The target is a secretion system C-terminal sorting domain-containing protein from Hymenobacter, possibly a single domain of it. The site spans several strands and their adjoining loops, where hydrophobic side chains lie beside positively charged ones.

Target sequence: MSIPAAIAQPATKPTAKTALEEKSLLVFPNPSTGIVHISISGAEGRKMELRILNVIGTVIYRESLTELNDRFTKTLDLSKFASGLYYVKLESDESSTMRKLVIR

Starting binder, a nanobody: QVQLVESGGGMVQPGGSLRLSCAASGFIVISSDMSWVRRAPGKGPEWVSSILEGGGERLYADSVKGRFTISRDNAKNTLYLQMNSLKPEDTALYYCAKEKLTADGISLDWGQGTQVTVSS

Predicted complex (target, then binder):
């Protein structure tokens, strides 16, 4: 027969906004052979645009992200694109984050 | 205002070597990703090589890997491309390019280019 734990006094929780400001965009593996995983955190309730650009500025991938949960993960197959340097850009009306991606 | 001036092009036999230079002003070369892009006759632009800001990771297109070396001289604010074992397919107008991040995406600031011609 287990003994119930004493009930602690309620505490005000921090807002999700404060917890969401770190490590908002991860792109891996990097370098990649073409299969790329994109992880976005801290974007819950926001509208975001994800773009991948080559060095010349051509957008090779674009996706509007709406209704995001706390964590979002997407896998892309970019193996049809040439080896080289790419930029993965994540934007909202409040922020912009970019990661370099090398495809071998 | 950003300015990029390429030089060092010329005519060379297959197997020869050239070193291209890109004198930069209006920004600090080490603080930007820098690239060489080439345009062969009748073709669109082709990425050749990049050196990344900060740590200076160097990247090469498969077609030039092992033959070309990108470098920079931070004291002279100058980007270089050493081209060895040149082939006729390397014939192109070579541009030095600085990445420019904008609210809408990425673009490049370009120089005027320097012509490289490889023929027997």
């Amino acid at each position: 027969m287990s003994i119930p734990a004493a009930i602690a006094q309620p505490a005000t929780k921090p807002t999700a906004k404060t917890a969401l400001e770190e490590k908002s965009l991860l792109v891996f593996p990097n370098p990649s052979t073409g299969i790329v995983h994109i992880s976005i955190s801290g974007a819950e309730g926001r509208k975001m645009e994800l773009r991948i650009l080559n060095v010349i500025g051509t957008v090779i991938y674009r996706e509007s992200l709406t209704e995001l949960n706390d964590r979002f993960t997407k896998t892309l197959d970019l193996s049809k694109f040439a080896s080289g340097l790419y930029y993965v850009k994540l934007e909202s009306d409040e922020s912009s984050t970019m990661r370099k991606l090398v495809i071998r | 205002q950003v300015q990029l001036v390429e030089s060092g092009g010329g005519m060379v036999q297959p197997g020869g070597s050239l070193r291209l230079s890109c004198a930069a002003s209006g920004f600090i070369v080490i603080s930007s990703d820098m690239s060489w892009v080439r345009r062969a006759p009748g073709k669109g632009p082709e990425w050749v090589s990049s050196i990344l800001e900060g740590g200076g990771e160097r990247l090469y297109a498969d077609s030039v890997k092992g033959r070309f070396t990108i470098s920079r001289d931070n004291a002279k604010n100058t980007l270089y491309l050493q081209m060895n074992s040149l082939k006729p397919e390397d014939t192109a107008l070579y541009y030095c390019a600085k990445e420019k991040l904008t609210a809408d995406g990425i673009s490049l600031d370009w120089g005027q280019g320097t012509q490289v011609t490889v023929s027997s």

Residues are numbered sequentially along each chain, not by an antibody scheme. All structures here are computed, and the outcomes are predictions drawn from them, not measurements. Each mutant is built on and compared with the reference, the best design so far.

## Mutant 1

What does D104N do in CDR3, where the binder's D104 makes a backbone hydrogen bond to target R51?

Result: The mutation is predicted to be neutral and is not kept. N104 only grazes target K89, and binder I106 loses target L53 and G57. The charge at 104 appears dispensable.

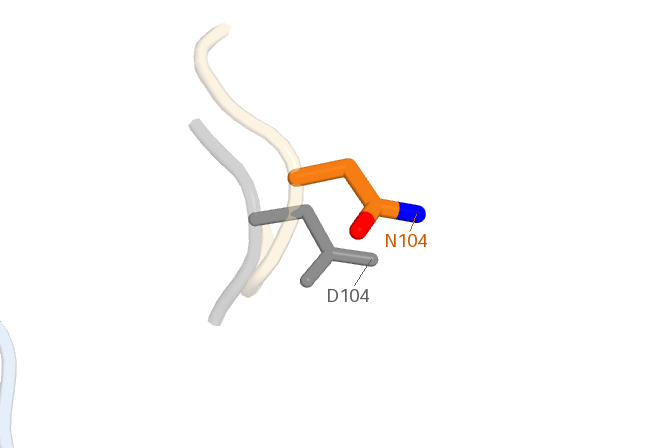
D104N, with the old side chain gray and the new one orange; target residues, blue in other close-ups, are too distant to be drawn. Each close-up shows one of several predicted models, with close polar atoms joined by dashes; the description keeps to bonds found in a majority of the models.

## Mutant 2

The binder's S50, in CDR2, lightly touches target V55 and L85. How does S50Y fare?

Result: The modelled interface deteriorates sharply, leaving no reliable pose. There is probably too little room here for an aromatic ring.

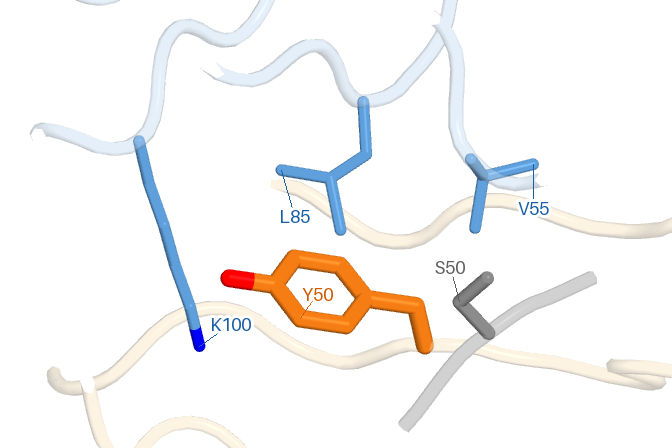
S50Y beside target V55, L85 and K100.

## Mutant 3

Binder L59 in CDR2 rests on target L85 and V102, while G105 in CDR3 skims target R51, L53 and K89. What follows from L59M+G105Y?

Result: This mutant is predicted to bind more weakly, and its placement is uncertain. Either the loss of leucine's shape or the added tyrosine bulk could be responsible.

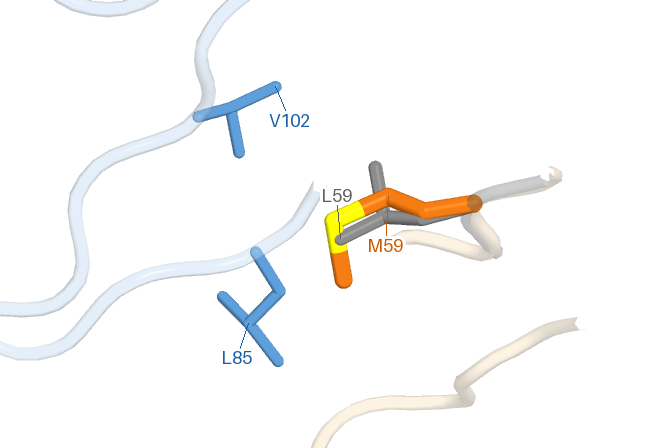
L59M with target L85 and V102.

## Mutant 4

What about D104N+G105E, which alters both the binder aspartate bonded to target R51 and the glycine next to it?

Result: The pair is predicted to be tolerated but is not kept. The pose shifts: N104 makes a backbone hydrogen bond to target K89, and E105 brushes K89 and M98. Losses elsewhere, including binder D33's bond to target Y87, may offset the gains.

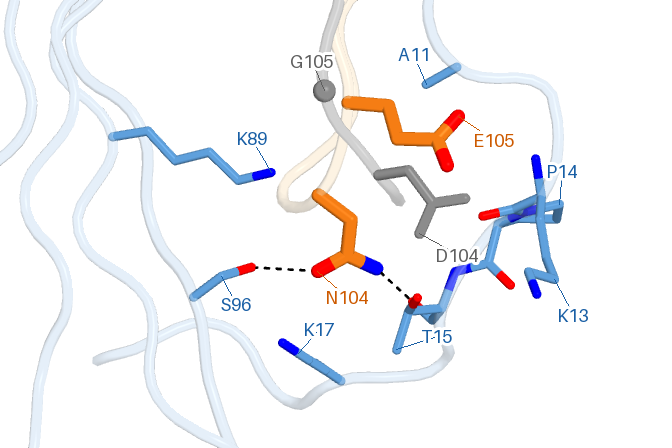
D104N+G105E near target residues including K17, K89 and S96.

## Mutant 5

How does G105E behave alone, replacing the binder glycine that skims target R51, L53 and K89?

Result: Predicted binding is about the same, so the reference stands. E105 forms no salt bridge and scarcely reaches target K89. CDR3 trades some backbone hydrogen bonds for others, apparently an even exchange.

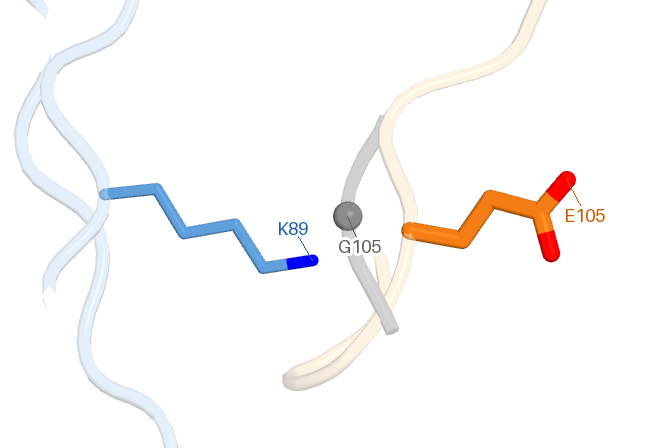
G105E beside target K89.

## Mutant 6

The binder's E53, in CDR2, forms a salt bridge with target K100. What happens when E53D shortens it?

Result: The change is predicted to be neutral and is left behind. D53 retains the bridge in a shifted pose, suggesting that charge matters more here than length.

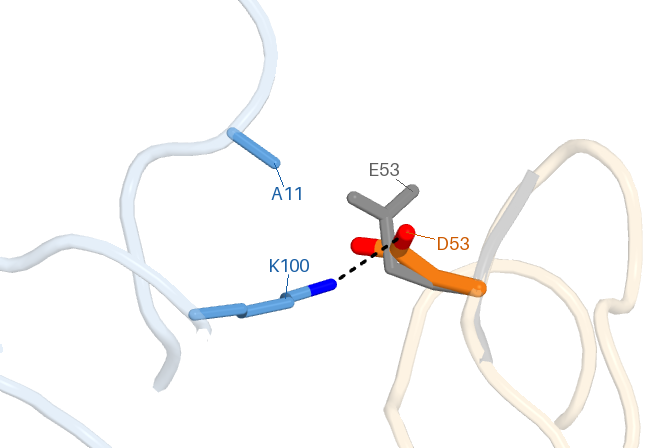
E53D with target A11 and K100.

## Mutant 7

What is the effect of L101V in CDR3, where the binder's leucine lies against target M98?

Result: It is predicted to be deleterious, and no dependable pose emerges. Valine is shorter and branches closer to the backbone, so it may fail to reach the methionine.

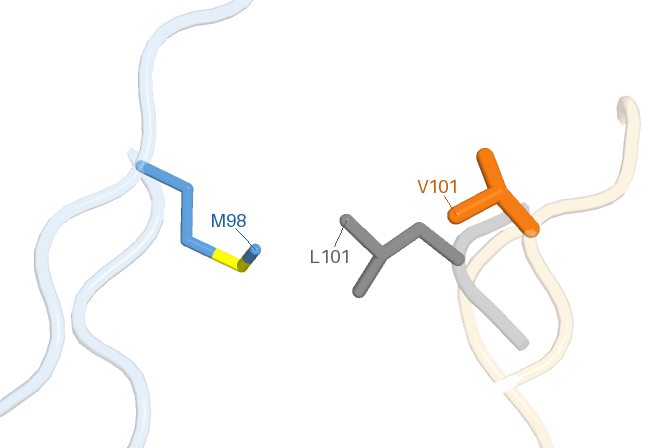
L101V next to target M98.

## Mutant 8

Binder D33 in CDR1 hydrogen-bonds to target Y87 and pairs with the charge of K100, while L108 in CDR3 contacts target V55. What does D33M+L108F do?

Result: The pair is predicted to be severely damaging, with no trustworthy placement. Methionine cannot replace aspartate's polar bonds, and phenylalanine may crowd V55, but their effects cannot be separated.

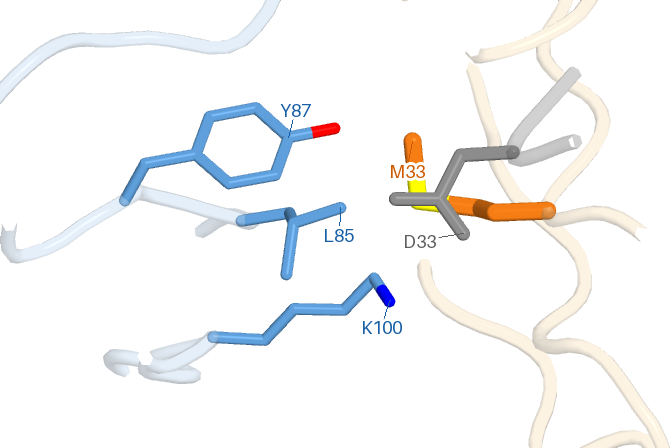
D33M among target L85, Y87 and K100.

## Mutant 9

The binder's L52, in CDR2, leans on target L85. How is L52Y received?

Result: The mutant is predicted to bind far more weakly and cannot be positioned confidently. A longer, rigid ring probably fits poorly in the leucine's space.

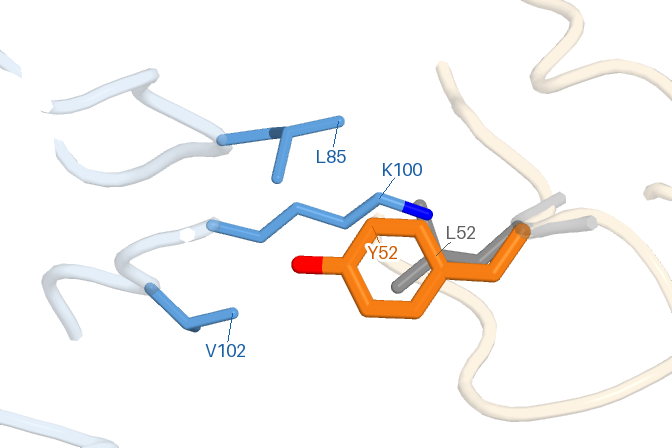
L52Y with target L85, K100 and V102.

## Mutant 10

D33T+D104N replaces the binder aspartate bonded to target Y87 and K100, and the one bonded to target R51. What comes of removing both charges?

Result: The modelled interface improves, and this becomes the reference. T33 hydrogen-bonds to target K100, and N104 makes a backbone hydrogen bond to target K89. Binder E99 now packs against and hydrogen-bonds to Y87, and forms a salt bridge with K100. Since D104N alone is neutral, D33T probably drives the gain, perhaps by letting E99 take over the aspartate's role, though the mutations may cooperate.

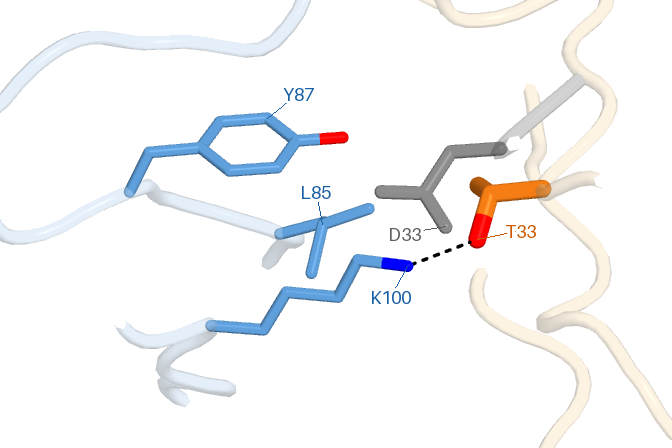
D33T beside target L85, Y87 and K100.

## Mutant 11

Binder T33 now hydrogen-bonds to target K100. What does T33F bring?

Result: A large deterioration of the modelled interface follows, with no credible pose. Phenylalanine lacks the hydroxyl for that bond and probably overfills the space.

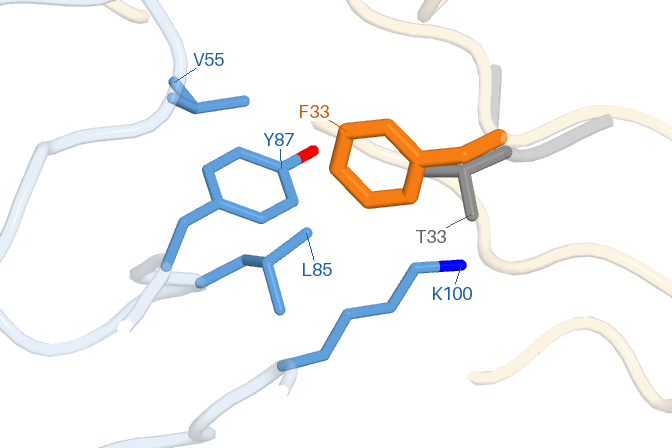
T33F with target V55, L85, Y87 and K100.

## Mutant 12

In CDR2, S50 grazes target V55 and L85, and L59 covers target L85 and V102. How does S50M+L59Q fare?

Result: The combination is predicted to be strongly deleterious, and its pose is unresolved. Methionine may crowd a tight spot, while glutamine puts a polar group on a hydrophobic patch. Either could explain the loss.

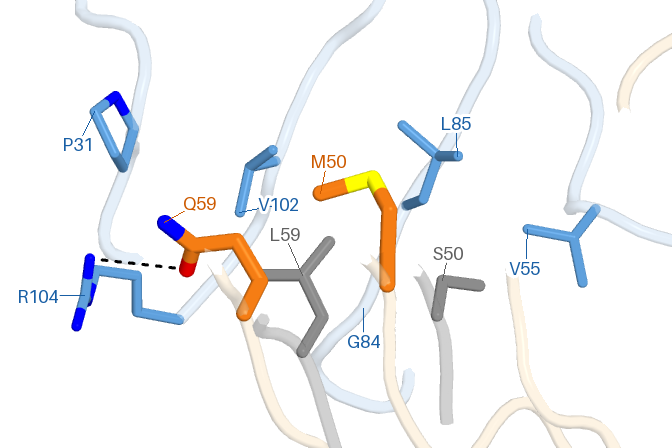
S50M+L59Q near target residues including V55, L85 and V102.

## Mutant 13

What happens with I106M in CDR3, where the binder's isoleucine sits against target L53 and Y87?

Result: The mutation is predicted to be advantageous and joins the reference. M106 keeps target Y87, gives up L53 and reaches V55 and M98, while binder framework residue V37 meets target I56. A flexible, unbranched chain may follow this hydrophobic surface more closely.

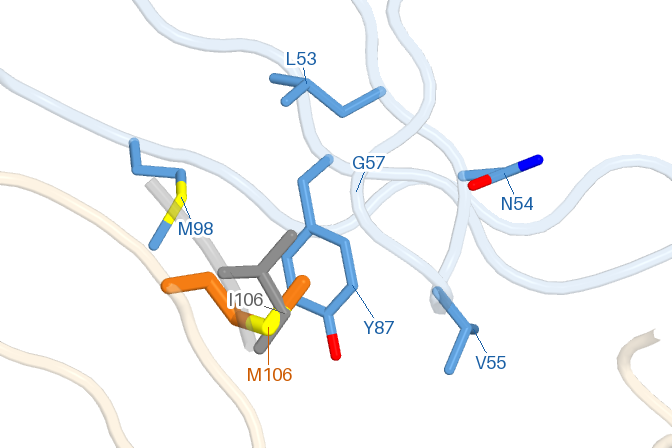
I106M amid target residues including L53, V55, Y87 and M98.

## Mutant 14

T33E puts an acid in place of the binder threonine bonded to target K100. What is the outcome?

Result: It is predicted to be highly damaging, and the binder finds no convincing position. Although glutamate complements lysine's charge, it may be too long here or repel the binder's own E99.

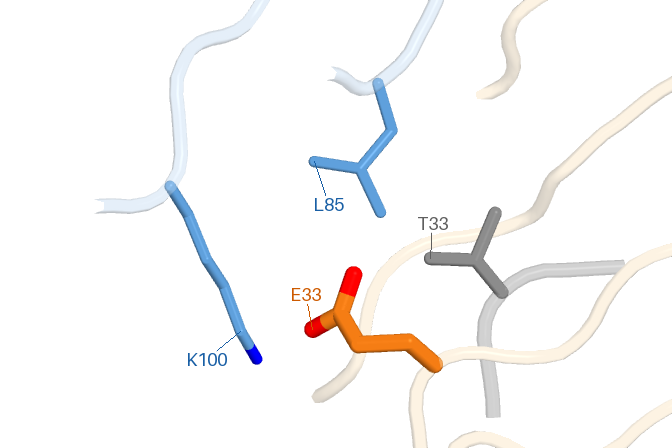
T33E beside target L85 and K100.

## Mutant 15

Binder G105 now makes only glancing contact with target K89 and M98. What does G105T change?

Result: This mutant is predicted to bind more tightly and becomes the reference. T105 itself hardly touches M98, and binder M106 loses that contact. However, binder L101 gains target Y87 and K100, and A103 gains target A19. The benefit seems indirect, with threonine perhaps restricting CDR3 to a useful shape.

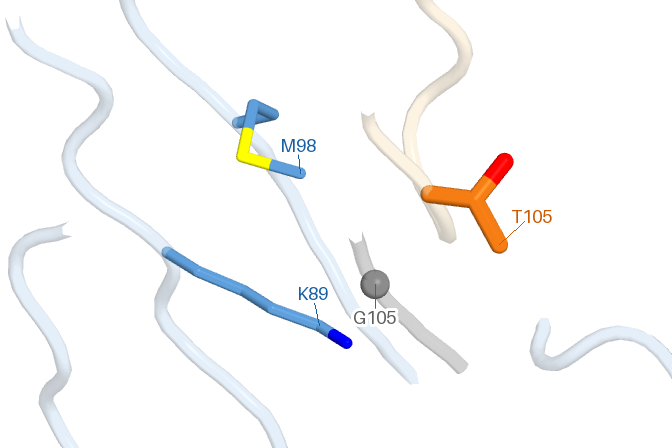
G105T with target K89 and M98.

## Mutant 16

Binder M106 lies against target V55 and Y87. What does the reversal M106I do in this setting?

Result: The modelled interface deteriorates, so methionine stays. I106 contacts target L53, Y87 and M98 but misses V55. Binder L101 loses target K100, and N104 loses its contact with target A16 and its bond to the K17 backbone. Position 106 apparently influences how the whole loop sits.

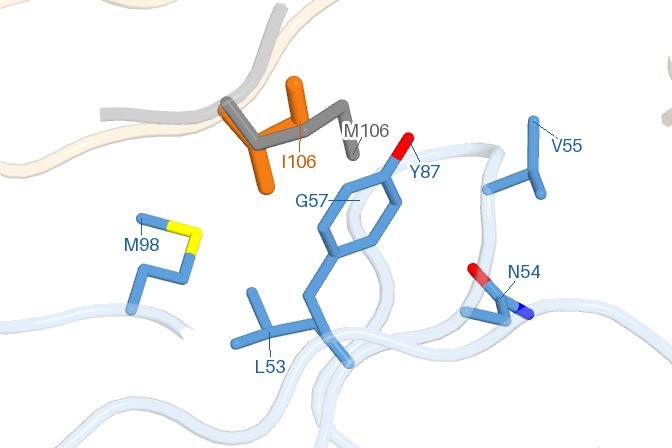
M106I among target residues including L53, V55, Y87 and M98.

## Mutant 17

How does T105W fare, given that the binder's threonine only brushes target M98?

Result: Weaker binding is predicted, and threonine is retained. W105 merely skims target A11 and M98, while binder A103 and N104 lose their packing against target A16, K17 and A19. The large ring probably disturbs CDR3's fit against that loop.

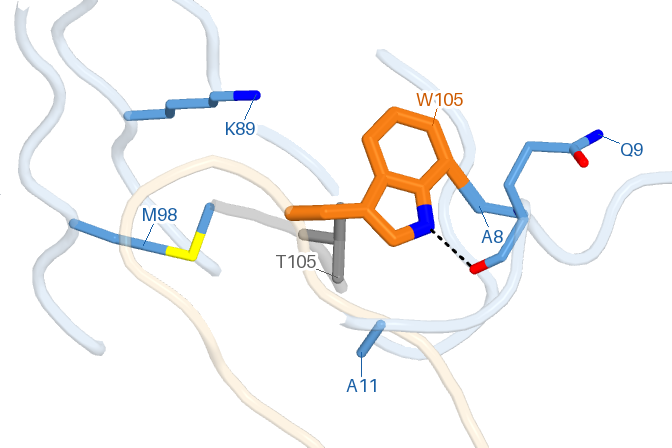
T105W near target residues including A11, K89 and M98.

## Mutant 18

What does T33Y do, exchanging the binder threonine bonded to target K100 for another hydroxyl-bearing residue?

Result: It is predicted to be strongly deleterious, with no reliable pose. Tyrosine holds its hydroxyl much farther out, and like phenylalanine and glutamate it is probably too large for this position.

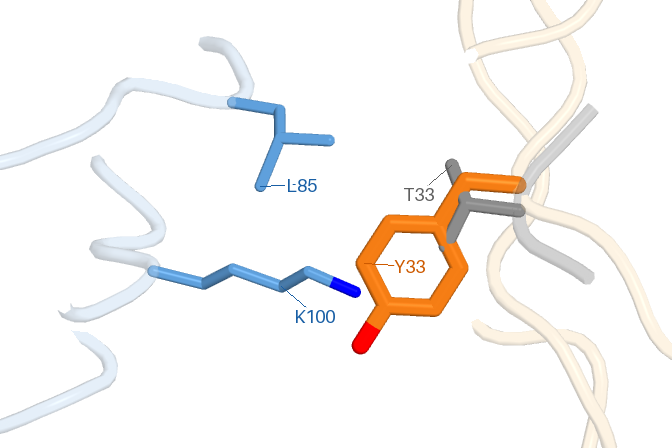
T33Y beside target L85 and K100.

## Mutant 19

The binder's S35, in CDR1, just reaches target V55. What follows from S35R?

Result: The modelled interface deteriorates greatly. R35 presses on V55 and hydrogen-bonds to target Y87, but binder W47, A103 and N104 lose target I56, A19 and A16, respectively. Making room for arginine seems to cost more than its own contacts return.

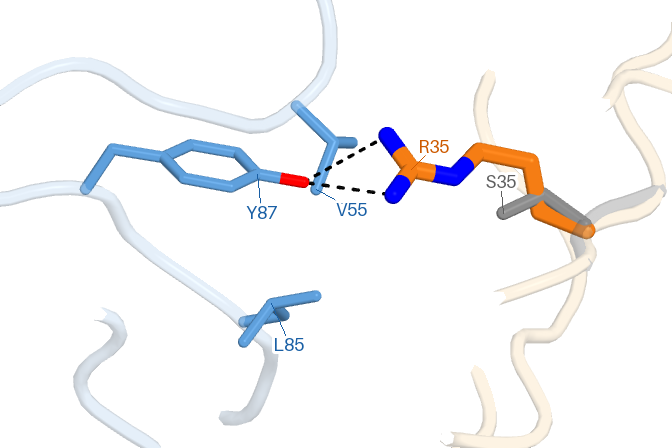
S35R with target V55, L85 and Y87.

## The resulting design

The best design is mutant 15, which carries D33T+D104N+G105T+I106M. It is predicted to bind far more tightly than the starting nanobody, and its interface is modelled with confidence.

Final sequence: QVQLVESGGGMVQPGGSLRLSCAASGFIVISSTMSWVRRAPGKGPEWVSSILEGGGERLYADSVKGRFTISRDNAKNTLYLQMNSLKPEDTALYYCAKEKLTANTMSLDWGQGTQVTVSS

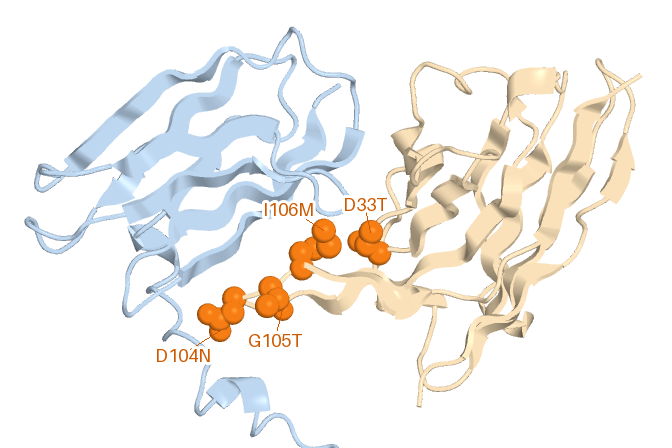
The final complex, with the target pale blue, the binder pale orange and the side chains that differ from the start as orange spheres.

## What does this target want from a binder?

The predictions favor a closely fitted hydrophobic center. In CDR3, a flexible methionine at 106 covers target V55 and Y87, leucine at 101 spans target Y87, M98 and K100, and L108 meets V55. Binder L59 covers target L85 and V102. Framework residues V37, P45 and W47 gather around target I56, although no mutant tests them.

Around target K100, the models prefer a small hydrogen-bonding residue at binder position 33, with acids at 53 and 99. Either aspartate or glutamate serves at 53. Toward the edge, binder N104 bonds to target K17, K89 and S96, and a compact threonine at 105 appears to support the loop's shape. Binder E57 and K65 add untested polar links to target R104 and S83.

The predictions disfavor long or aromatic side chains at binder position 33, arginine at 35, tyrosine at 50 or 52, tryptophan at 105 and the shorter valine at 101. Overall, they favor modest changes that help neighboring residues settle onto the target over large side chains that disturb that fit.